Interviewer: What is the starting design, and how does it sit on its target?

The target is a TerD domain-containing protein: MSVNLQKGQKISLDKEAGGGLSRVTMGLGWDAIKSKGFFGFGGGKSEAVDLDASVVMFDESNRPMDVVWFRQLKSRDGSISHSGDNRTGAGDGDDEQISVDLNAVPANVKALVFTVNSFTGQNFSTVENAYCRLINAANQQEVARFNLSVTGSHSAQIMAKLYRHNGEWKMHAIGENGTGRTFDDLMPQITVHL

The starting binder is a nanobody: QVQLVESGGGSVQAGGSLRLSCAASGNISNVLEKGWFRQGPGKEREGVASIMRFSGLTYYTDSVKGRFTISQDNAKNTIYLQMNSLKPEDTAMYFCAGSLLSGVDRRDKFEFDYWGRGTQVTVSS

Predicted complex (target, then binder):
């Protein structure tokens, strides 16, 4: 059963998945207000927002260790990969997916912070129905979903954090709006949530 | 307009150390990544190290890992390259570079937009 997360909510991933969670996919999706061209459907071109998803890995001292984003699609340790397979797929649910092998994430990694940015700098005025969701990769069941409140004056969002707490993985629904073209512009805001 | 000015180059014997500096000035608000490239005699220019402005995440080419350290002082708009255990193979002109990480750095390739004039590093055996 999928949990509908509210902003600020924290959940145990193992408890919500019924234990044994090892590989997950963070799926991100959104709709264009005027056109469905963002999802590869036919029709006209639009000046739609080009959103890029990133994940930043932090150690126990809250220092960034690595990033998975459009310029590095796989973490150097191999535990995290950015899949572009669904970015152009018509009828797909998620526009971008980031896969995490929770058991392969190095022990000194405390947190994984997921962000989305408008790479071209356009704000969210043309975006609706934005969400992120966590999927158990073993059975493709949605474990949790967070519908994002994105609004016009912002061009970025800190979506969620996966983190270790007392020997287990938890998910924190953050949902904080921001500005900037890449994850790096968001780092001052991200630090507040670590 | 962004200007990058390197300093700290020179001659040193193998096993020695040098510290390069690169001061950035001008309209630097959009420069999100800075780094060092080098070009040795008869070789193509190669990336050495880079650092992201806010996160401080770094990259190093394999031949310098464990020997070179890139750092930054954002209050001075300056990056540094501490080069230890220098080898004759490190002899090169070293260039500071800055990237806007805009449209040009899409998924297809990674490019730096601004370049310094370079500083020579010579490591004798």
């Amino acid at each position: 059963m999928s949990v509908n997360l509210q902003k600020g909510q924290k959940i145990s991933l193992d408890k919500e998945a019924g234990g044994g969670l090892s590989r997950v996919t963070m799926g991100l999706g959104w709709d264009a207000i005027k056109s469905k061209g963002f999802f590869g459907f036919g029709g006209g071109k639009s000046e739609a927002v080009d959103l890029d998803a990133s994940v930043v890995m932090f150690d126990e001292s809250n220092r960034p260790m690595d990033v998975v984003w459009f310029r590095q699609l796989k973490s150097r340790d191999g535990s995290i990969s950015h899949s572009g397979d669904n970015r152009t797929g018509a009828g797909d649910g998620d526009d971008e997916q980031i896969s995490v092998d929770l058991n392969a994430v190095p022990a000194n990694v405390k947190a994984l912070v997921f962000t989305v940015n408008s790479f071209t700098g356009q704000n969210f005025s043309t975006v609706e129905n934005a969400y992120c969701r966590l999927i158990n990769a073993a059975n493709q069941q949605e474990v949790a979903r967070f519908n994002l409140s994105v609004t016009g004056s912002h061009s970025a969002q800190i979506m969620a954090k996966l983190y270790r707490h007392n020997g287990e993985w938890k998910m924190h629904a953050i949902g904080e709006n921001g500005t900037g073209r890449t994850f790096d512009d968001l780092m001052p805001q991200i630090t507040v949530h670590l | 307009q962004v200007q990058l000015v390197e300093s700290g180059g020179g001659s040193v014997q193998a096993g020695g150390s040098l510290r390069l500096s690169c001061a950035a000035s001008g309209n630097i608000s959009n420069v999100l990544e800075k780094g060092w490239f080098r070009q040795g005699p008869g070789k193509e220019r190669e990336g050495v190290a880079s650092i992201m402005r806010f996160s401080g995440l770094t990259y190093y080419t394999d031949s310098v890992k464990g020997r070179f350290t890139i750092s930054q002082d954002n209050a001075k708009n300056t990056i540094y390259l501490q080069m230890n255990s220098l080898k004759p193979e490190d002899t090169a002109m070293y260039f500071c570079a800055g990237s806007l990480l805009s449209g040009v750095d899409r998924r297809d390739k990674f490019e730096f937009d601004y370049w310094g004039r370079g500083t020579q590093v010579t490591v004798s055996s």

Designer: The structures and binding effects all come from computation, not measurement. Numbering runs sequentially along each chain, without an antibody scheme. The binder's CDR2 loop lies across the target's Pro64 to Val67, Trp69 and the helix bearing Phe183, Asp184 and Met187. In CDR1, Leu32 touches target Asp185 and Glu33 pairs with target Arg71. In CDR3, Arg106 rests on target Phe119, while Arg107 forms salt bridges with target Asp52 and Glu96.

Interviewer: What happens with leucine in place of Met52 in CDR2 and glycine in place of Arg106?

Designer: This mutant is predicted to bind better and becomes the running best. Leu52 keeps methionine's contacts with target Trp69, Phe183 and Asp184, and its less flexible side chain may suit that aromatic patch. Gly106 only grazes target Phe119, while binder Tyr59 gains a hydrogen bond to Trp69. Neither swap can be credited alone.

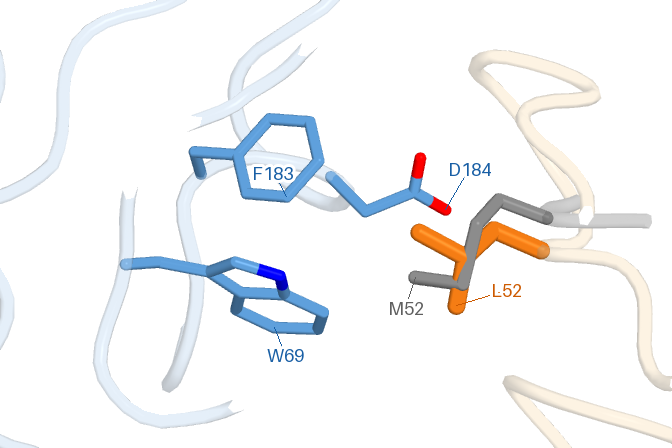
Leucine in place of Met52 by target Trp69, Phe183 and Asp184, with the old side chain gray, the new one orange and target residues blue. Dashes in these pictures mark polar contacts in a single prediction; the text follows the consensus of the predictions, so the two can differ.

Interviewer: And phenylalanine in place of Gly106?

Designer: That is predicted to improve binding, so it carries forward. The ring finds no lasting partner, but the binder shifts. Its Phe54 reaches target Pro188, and its Tyr59 meets target Arg71 and Gln72. Meanwhile binder Leu57 leaves Met65, and Arg107 loses its salt bridges to Asp50 and Asp52. The benefit seems indirect.

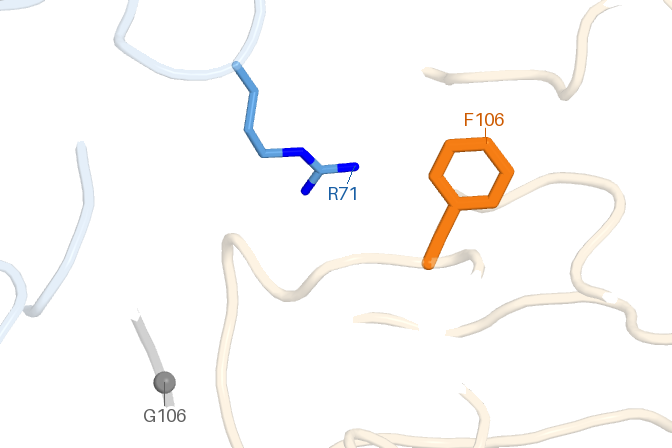
Phenylalanine in place of Gly106 with target Arg71, the old binder laid onto the new pose.

Interviewer: What about tyrosine in place of Ser55 in CDR2, with histidine in place of Ser102 in CDR3?

Designer: The pair is predicted to bind far worse, with no reliable placement on the target. In the running best, Ser55 hydrogen-bonds to target Asp184 and nestles against Pro64 and Met187, while Ser102 bonds to target Arg181, Thr182 and Asp185. Rings may be too bulky for these close polar contacts.

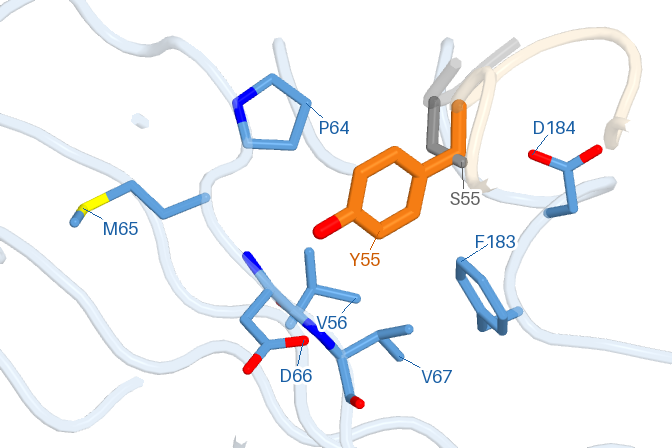
Tyrosine in place of Ser55, with target residues including Pro64, Phe183 and Asp184.

Interviewer: Within CDR3, how about tyrosine in place of Leu101 and alanine in place of Ser102?

Designer: Together they are predicted to impair binding severely. Tyr101 leans on target Arg181 as leucine does, but Ala102 has no hydroxyl and loses serine's hydrogen bonds. Binder Tyr59 also lets go of target Gln72. The missing hydroxyl is a plausible cause, though not an isolated one.

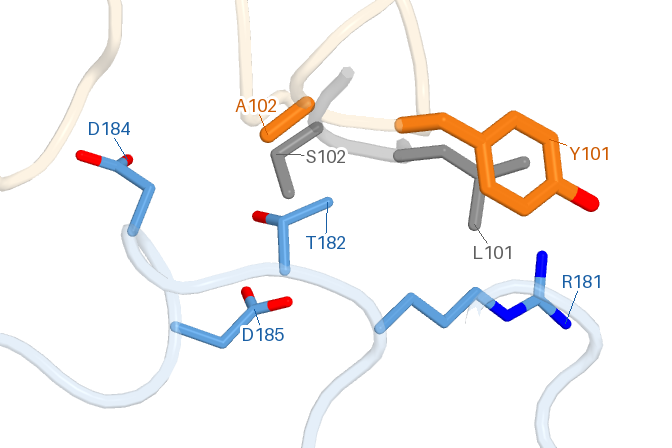
Alanine in place of Ser102 and tyrosine in place of Leu101, with target Arg181, Thr182, Asp184 and Asp185.

Interviewer: In CDR2, what of tyrosine in place of Phe54 and leucine in place of Ser55?

Designer: This mutant is predicted to bind much worse, and its position is uncertain. Phe54 normally lies against target Asp184, Met187 and Pro188, with its backbone bonded to Asp184. Tyrosine adds a polar group there, while leucine removes the neighbouring serine's hydroxyl. Either could unsettle the hold on the helix.

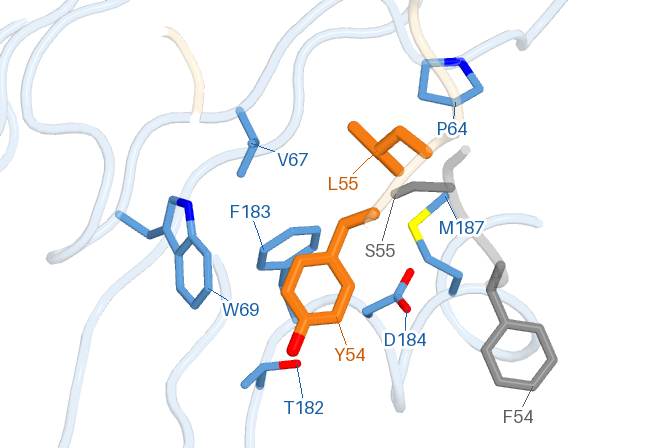
Leucine in place of Ser55 and tyrosine in place of Phe54, with target residues including Pro64, Asp184 and Met187.

Interviewer: And glutamine in place of Arg53 in CDR2, plus asparagine in place of Gly103 in CDR3?

Designer: They are predicted to impair binding greatly, leaving no trustworthy pose. Arg53 bonds to target Asp184 through its backbone, which glutamine could also do, and Gly103 only skims the surface around target Phe70 and Phe119. Those contacts don't explain the loss.

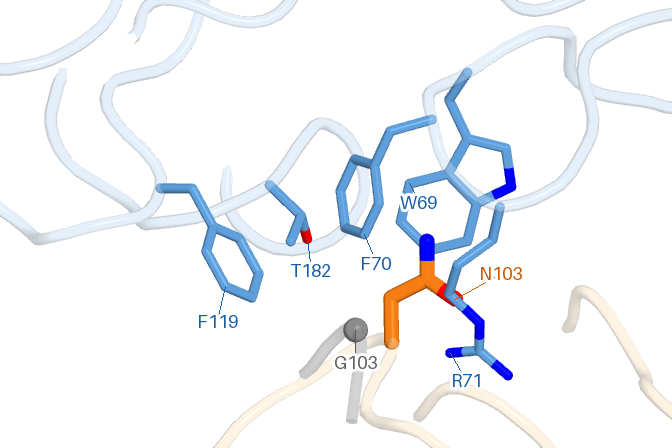
Asparagine in place of Gly103, laid onto the earlier pose, with target Trp69, Phe70, Arg71, Phe119 and Thr182.

Interviewer: What about asparagine in place of Ser55 and methionine in place of Phe106?

Designer: Again the mutant is predicted to bind far worse, with no dependable placement. Phe106 has no stable contact to lose, so suspicion falls on position 55. Asparagine can hydrogen-bond, but may be too long to meet target Asp184 as serine does.

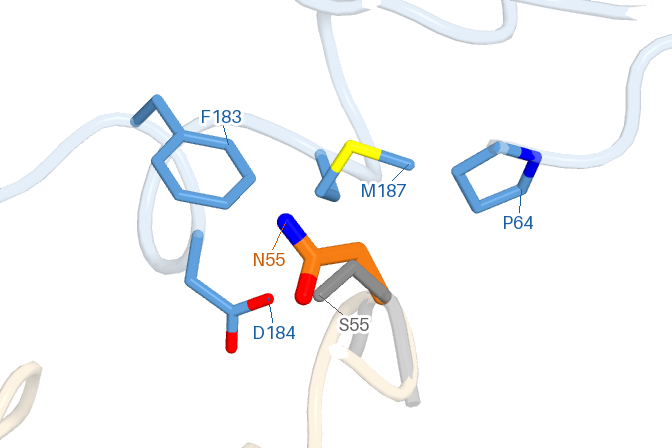
Asparagine in place of Ser55, laid onto the earlier pose, with target Pro64, Phe183, Asp184 and Met187.

Interviewer: How does arginine fare in place of both Leu32 and Phe106?

Designer: It is predicted to improve binding, making this the running best. Where Leu32 only brushes the helix, Arg32 forms a salt bridge with target Asp185. The restored Arg106, in a shifted pose, pairs with target Asp50, Asp52 and Asp85 and lies against Phe70 and Phe119. Binder Leu57 regains Met65, although Ser102 loses its bond to Thr182. Positive charge appears to suit both acidic patches, but the swaps' shares can't be separated.

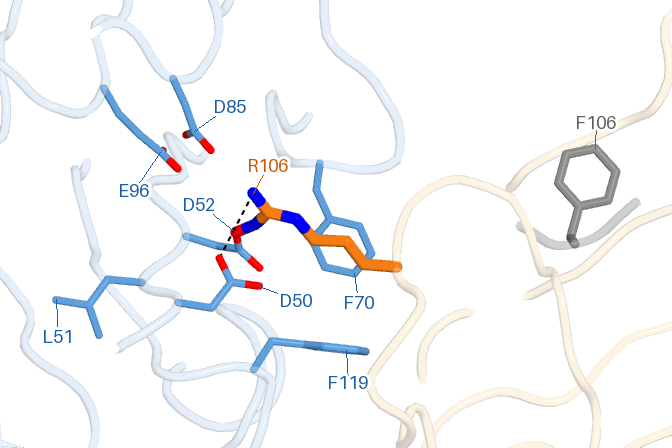
Arginine in place of Phe106, the old binder laid onto the new pose, with target residues including Asp50, Asp52 and Asp85.

Interviewer: And leucine in place of Val104 in CDR3?

Designer: Predicted binding is about the same, so valine stays. It hardly reaches target Thr120, and leucine makes no consistent contact, suggesting a peripheral position.

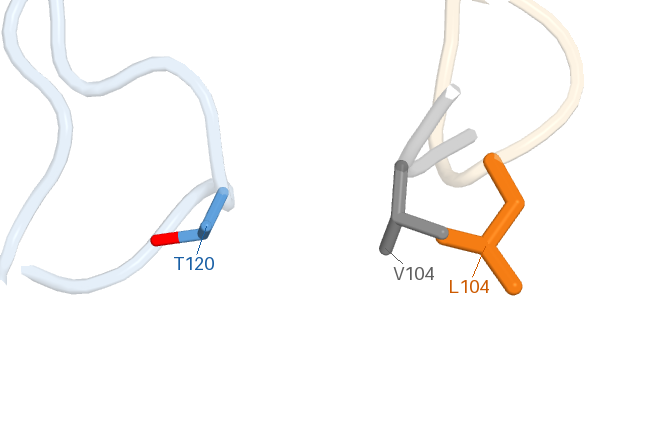
Leucine in place of Val104, with target Thr120.

Interviewer: What about tyrosine in place of Leu52 and valine in place of Ser55?

Designer: That combination is predicted to bind far worse and has no convincing pose. Tyrosine may crowd leucine's spot against target Trp69 and Phe183. Valine is small, but lacks serine's hydroxyl for target Asp184.

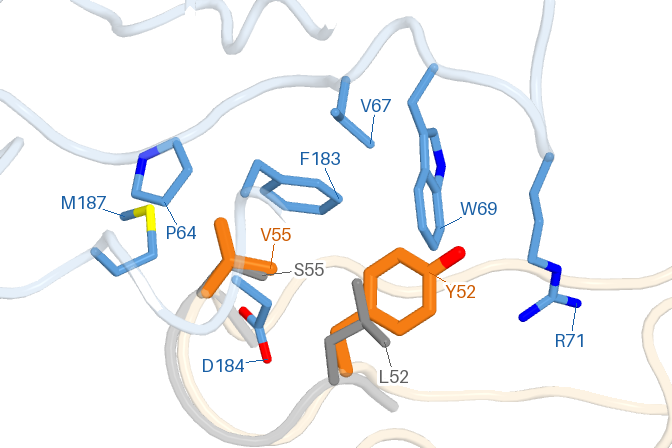
Valine in place of Ser55 and tyrosine in place of Leu52, with target residues including Trp69, Phe183 and Asp184.

Interviewer: And isoleucine in place of both Glu33 and CDR2's Leu57?

Designer: Predicted binding scarcely changes, and neither swap is kept. The salt bridge to target Arg71 disappears, and Ile57 holds target Asp66, Val67 and Phe183 but loses Pro64 and Met65. New contacts may compensate, including binder Asp108 with Arg71 and binder Phe110 with Trp69.

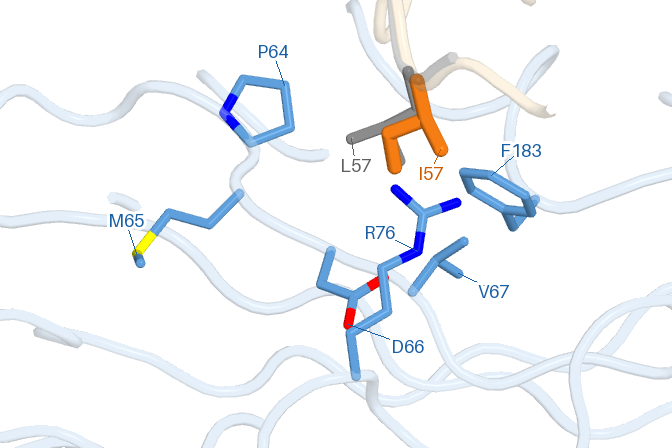
Isoleucine in place of Leu57, with target residues including Pro64 to Val67 and Phe183.

Interviewer: How about histidine in place of Leu57 and glutamate in place of Phe110 in CDR3?

Designer: These are predicted to impair binding. The pose shifts, and His57 touches only target Val67 and Trp69, probably a poorer match for leucine's largely nonpolar site. Glu110 loses phenylalanine's faint contact with target Arg71, and binder Glu33's salt bridge goes too.

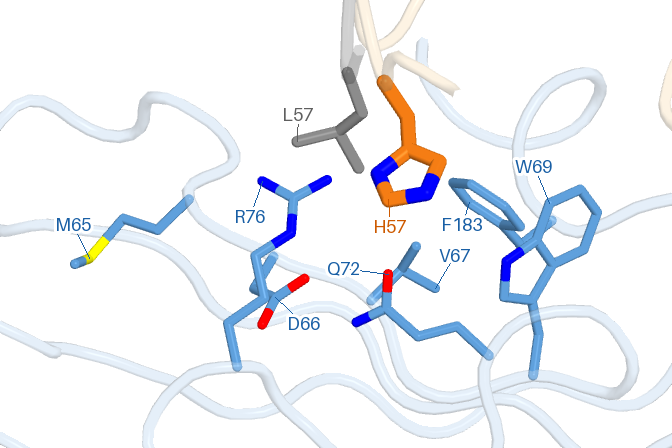
Histidine in place of Leu57, with target residues including Val67, Trp69 and Phe183.

Interviewer: What of methionine in place of Leu52 and aspartate in place of Leu101?

Designer: The mutant is predicted to bind worse. Asp101 trades leucine's contact with target Thr182 for a salt bridge with Arg181, but Met52 keeps only Asp184, losing Trp69 and Phe183. The new charge pair may not repay the lost aromatic contacts.

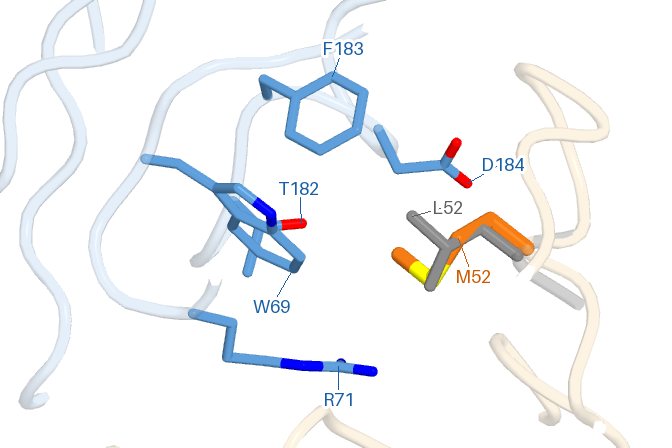
Methionine in place of Leu52, with target residues including Trp69, Phe183 and Asp184.

Interviewer: And phenylalanine in place of both Leu52 and Leu57?

Designer: This is predicted to impair binding sharply. Phe57 keeps leucine's partners and adds target Val56, but Phe52 loses target Phe183, and binder Ser55 parts from Pro64. The rings may together be too large for CDR2 to sit closely.

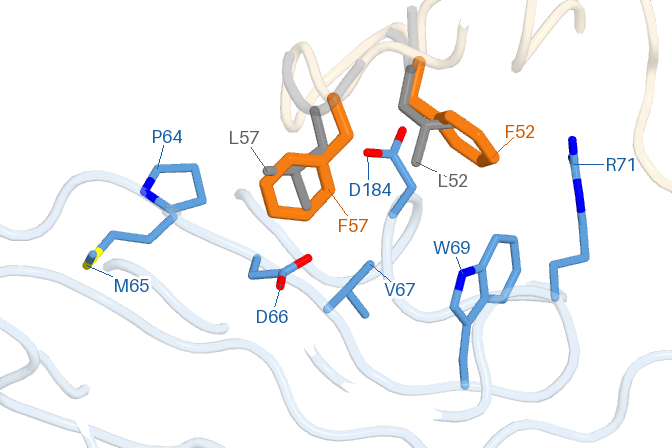
Phenylalanine in place of Leu57 and Leu52, with target residues including Pro64 to Val67, Trp69 and Asp184.

Interviewer: What about leucine in place of Phe54 and arginine in place of Gly103?

Designer: Predicted binding is essentially level, so the running best stands. Leu54 preserves the backbone bond to target Asp184 and the contact with Met187, and adds Asp185. Arg103 reaches target Phe70 and Phe119, so a large side chain can fit there. Binder Arg32, however, comes near target Arg181, and repulsion may offset any gain.

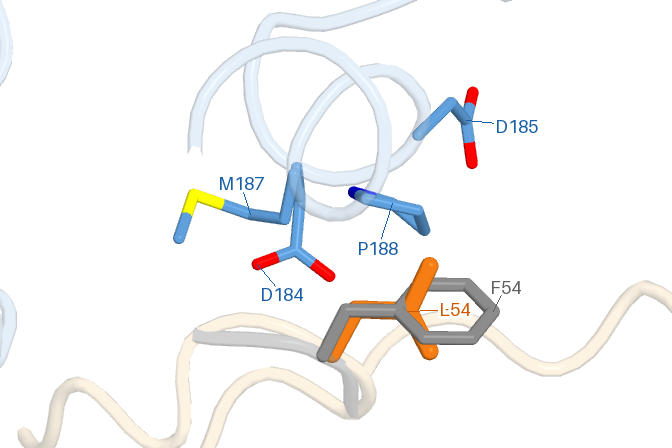
Leucine in place of Phe54, with target Asp184, Asp185, Met187 and Pro188.

Interviewer: Which design comes out best overall?

Designer: The one with arginine in place of Leu32 and leucine in place of Met52, with position 106 back at its original arginine. It is predicted to bind far better than the start, with a confidently modelled interface.

Its sequence is: QVQLVESGGGSVQAGGSLRLSCAASGNISNVREKGWFRQGPGKEREGVASILRFSGLTYYTDSVKGRFTISQDNAKNTIYLQMNSLKPEDTAMYFCAGSLLSGVDRRDKFEFDYWGRGTQVTVSS

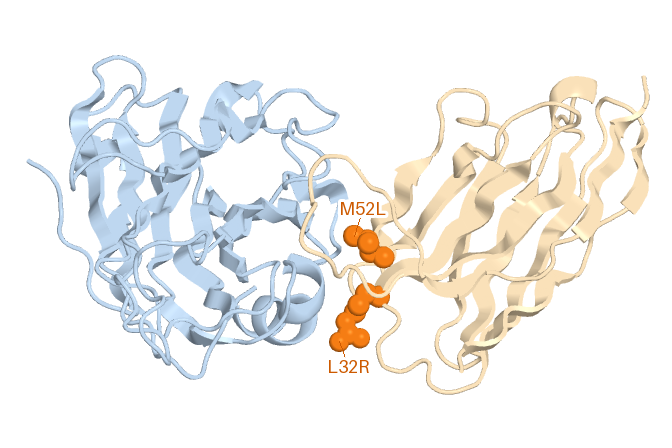
The final complex, target pale blue and binder pale orange, with side chains that differ from the start as orange spheres.

Interviewer: So what does this target want from a binder?

Designer: The predictions favor a close-fitting CDR2: leucine at 52 against target Trp69 and Phe183, phenylalanine or leucine at 54 against Met187, and leucine or isoleucine at 57 by Val67. Target Asp184 takes hydrogen bonds from this loop's backbone and from Ser55. Around that core, they favor arginine at 32 for target Asp185, arginine at 106 for the acidic patch around target Asp52, and keeping serine at 102.

They argue against replacing Ser55 or Ser102, or putting rings at 52 and 57, although all that evidence comes from paired swaps.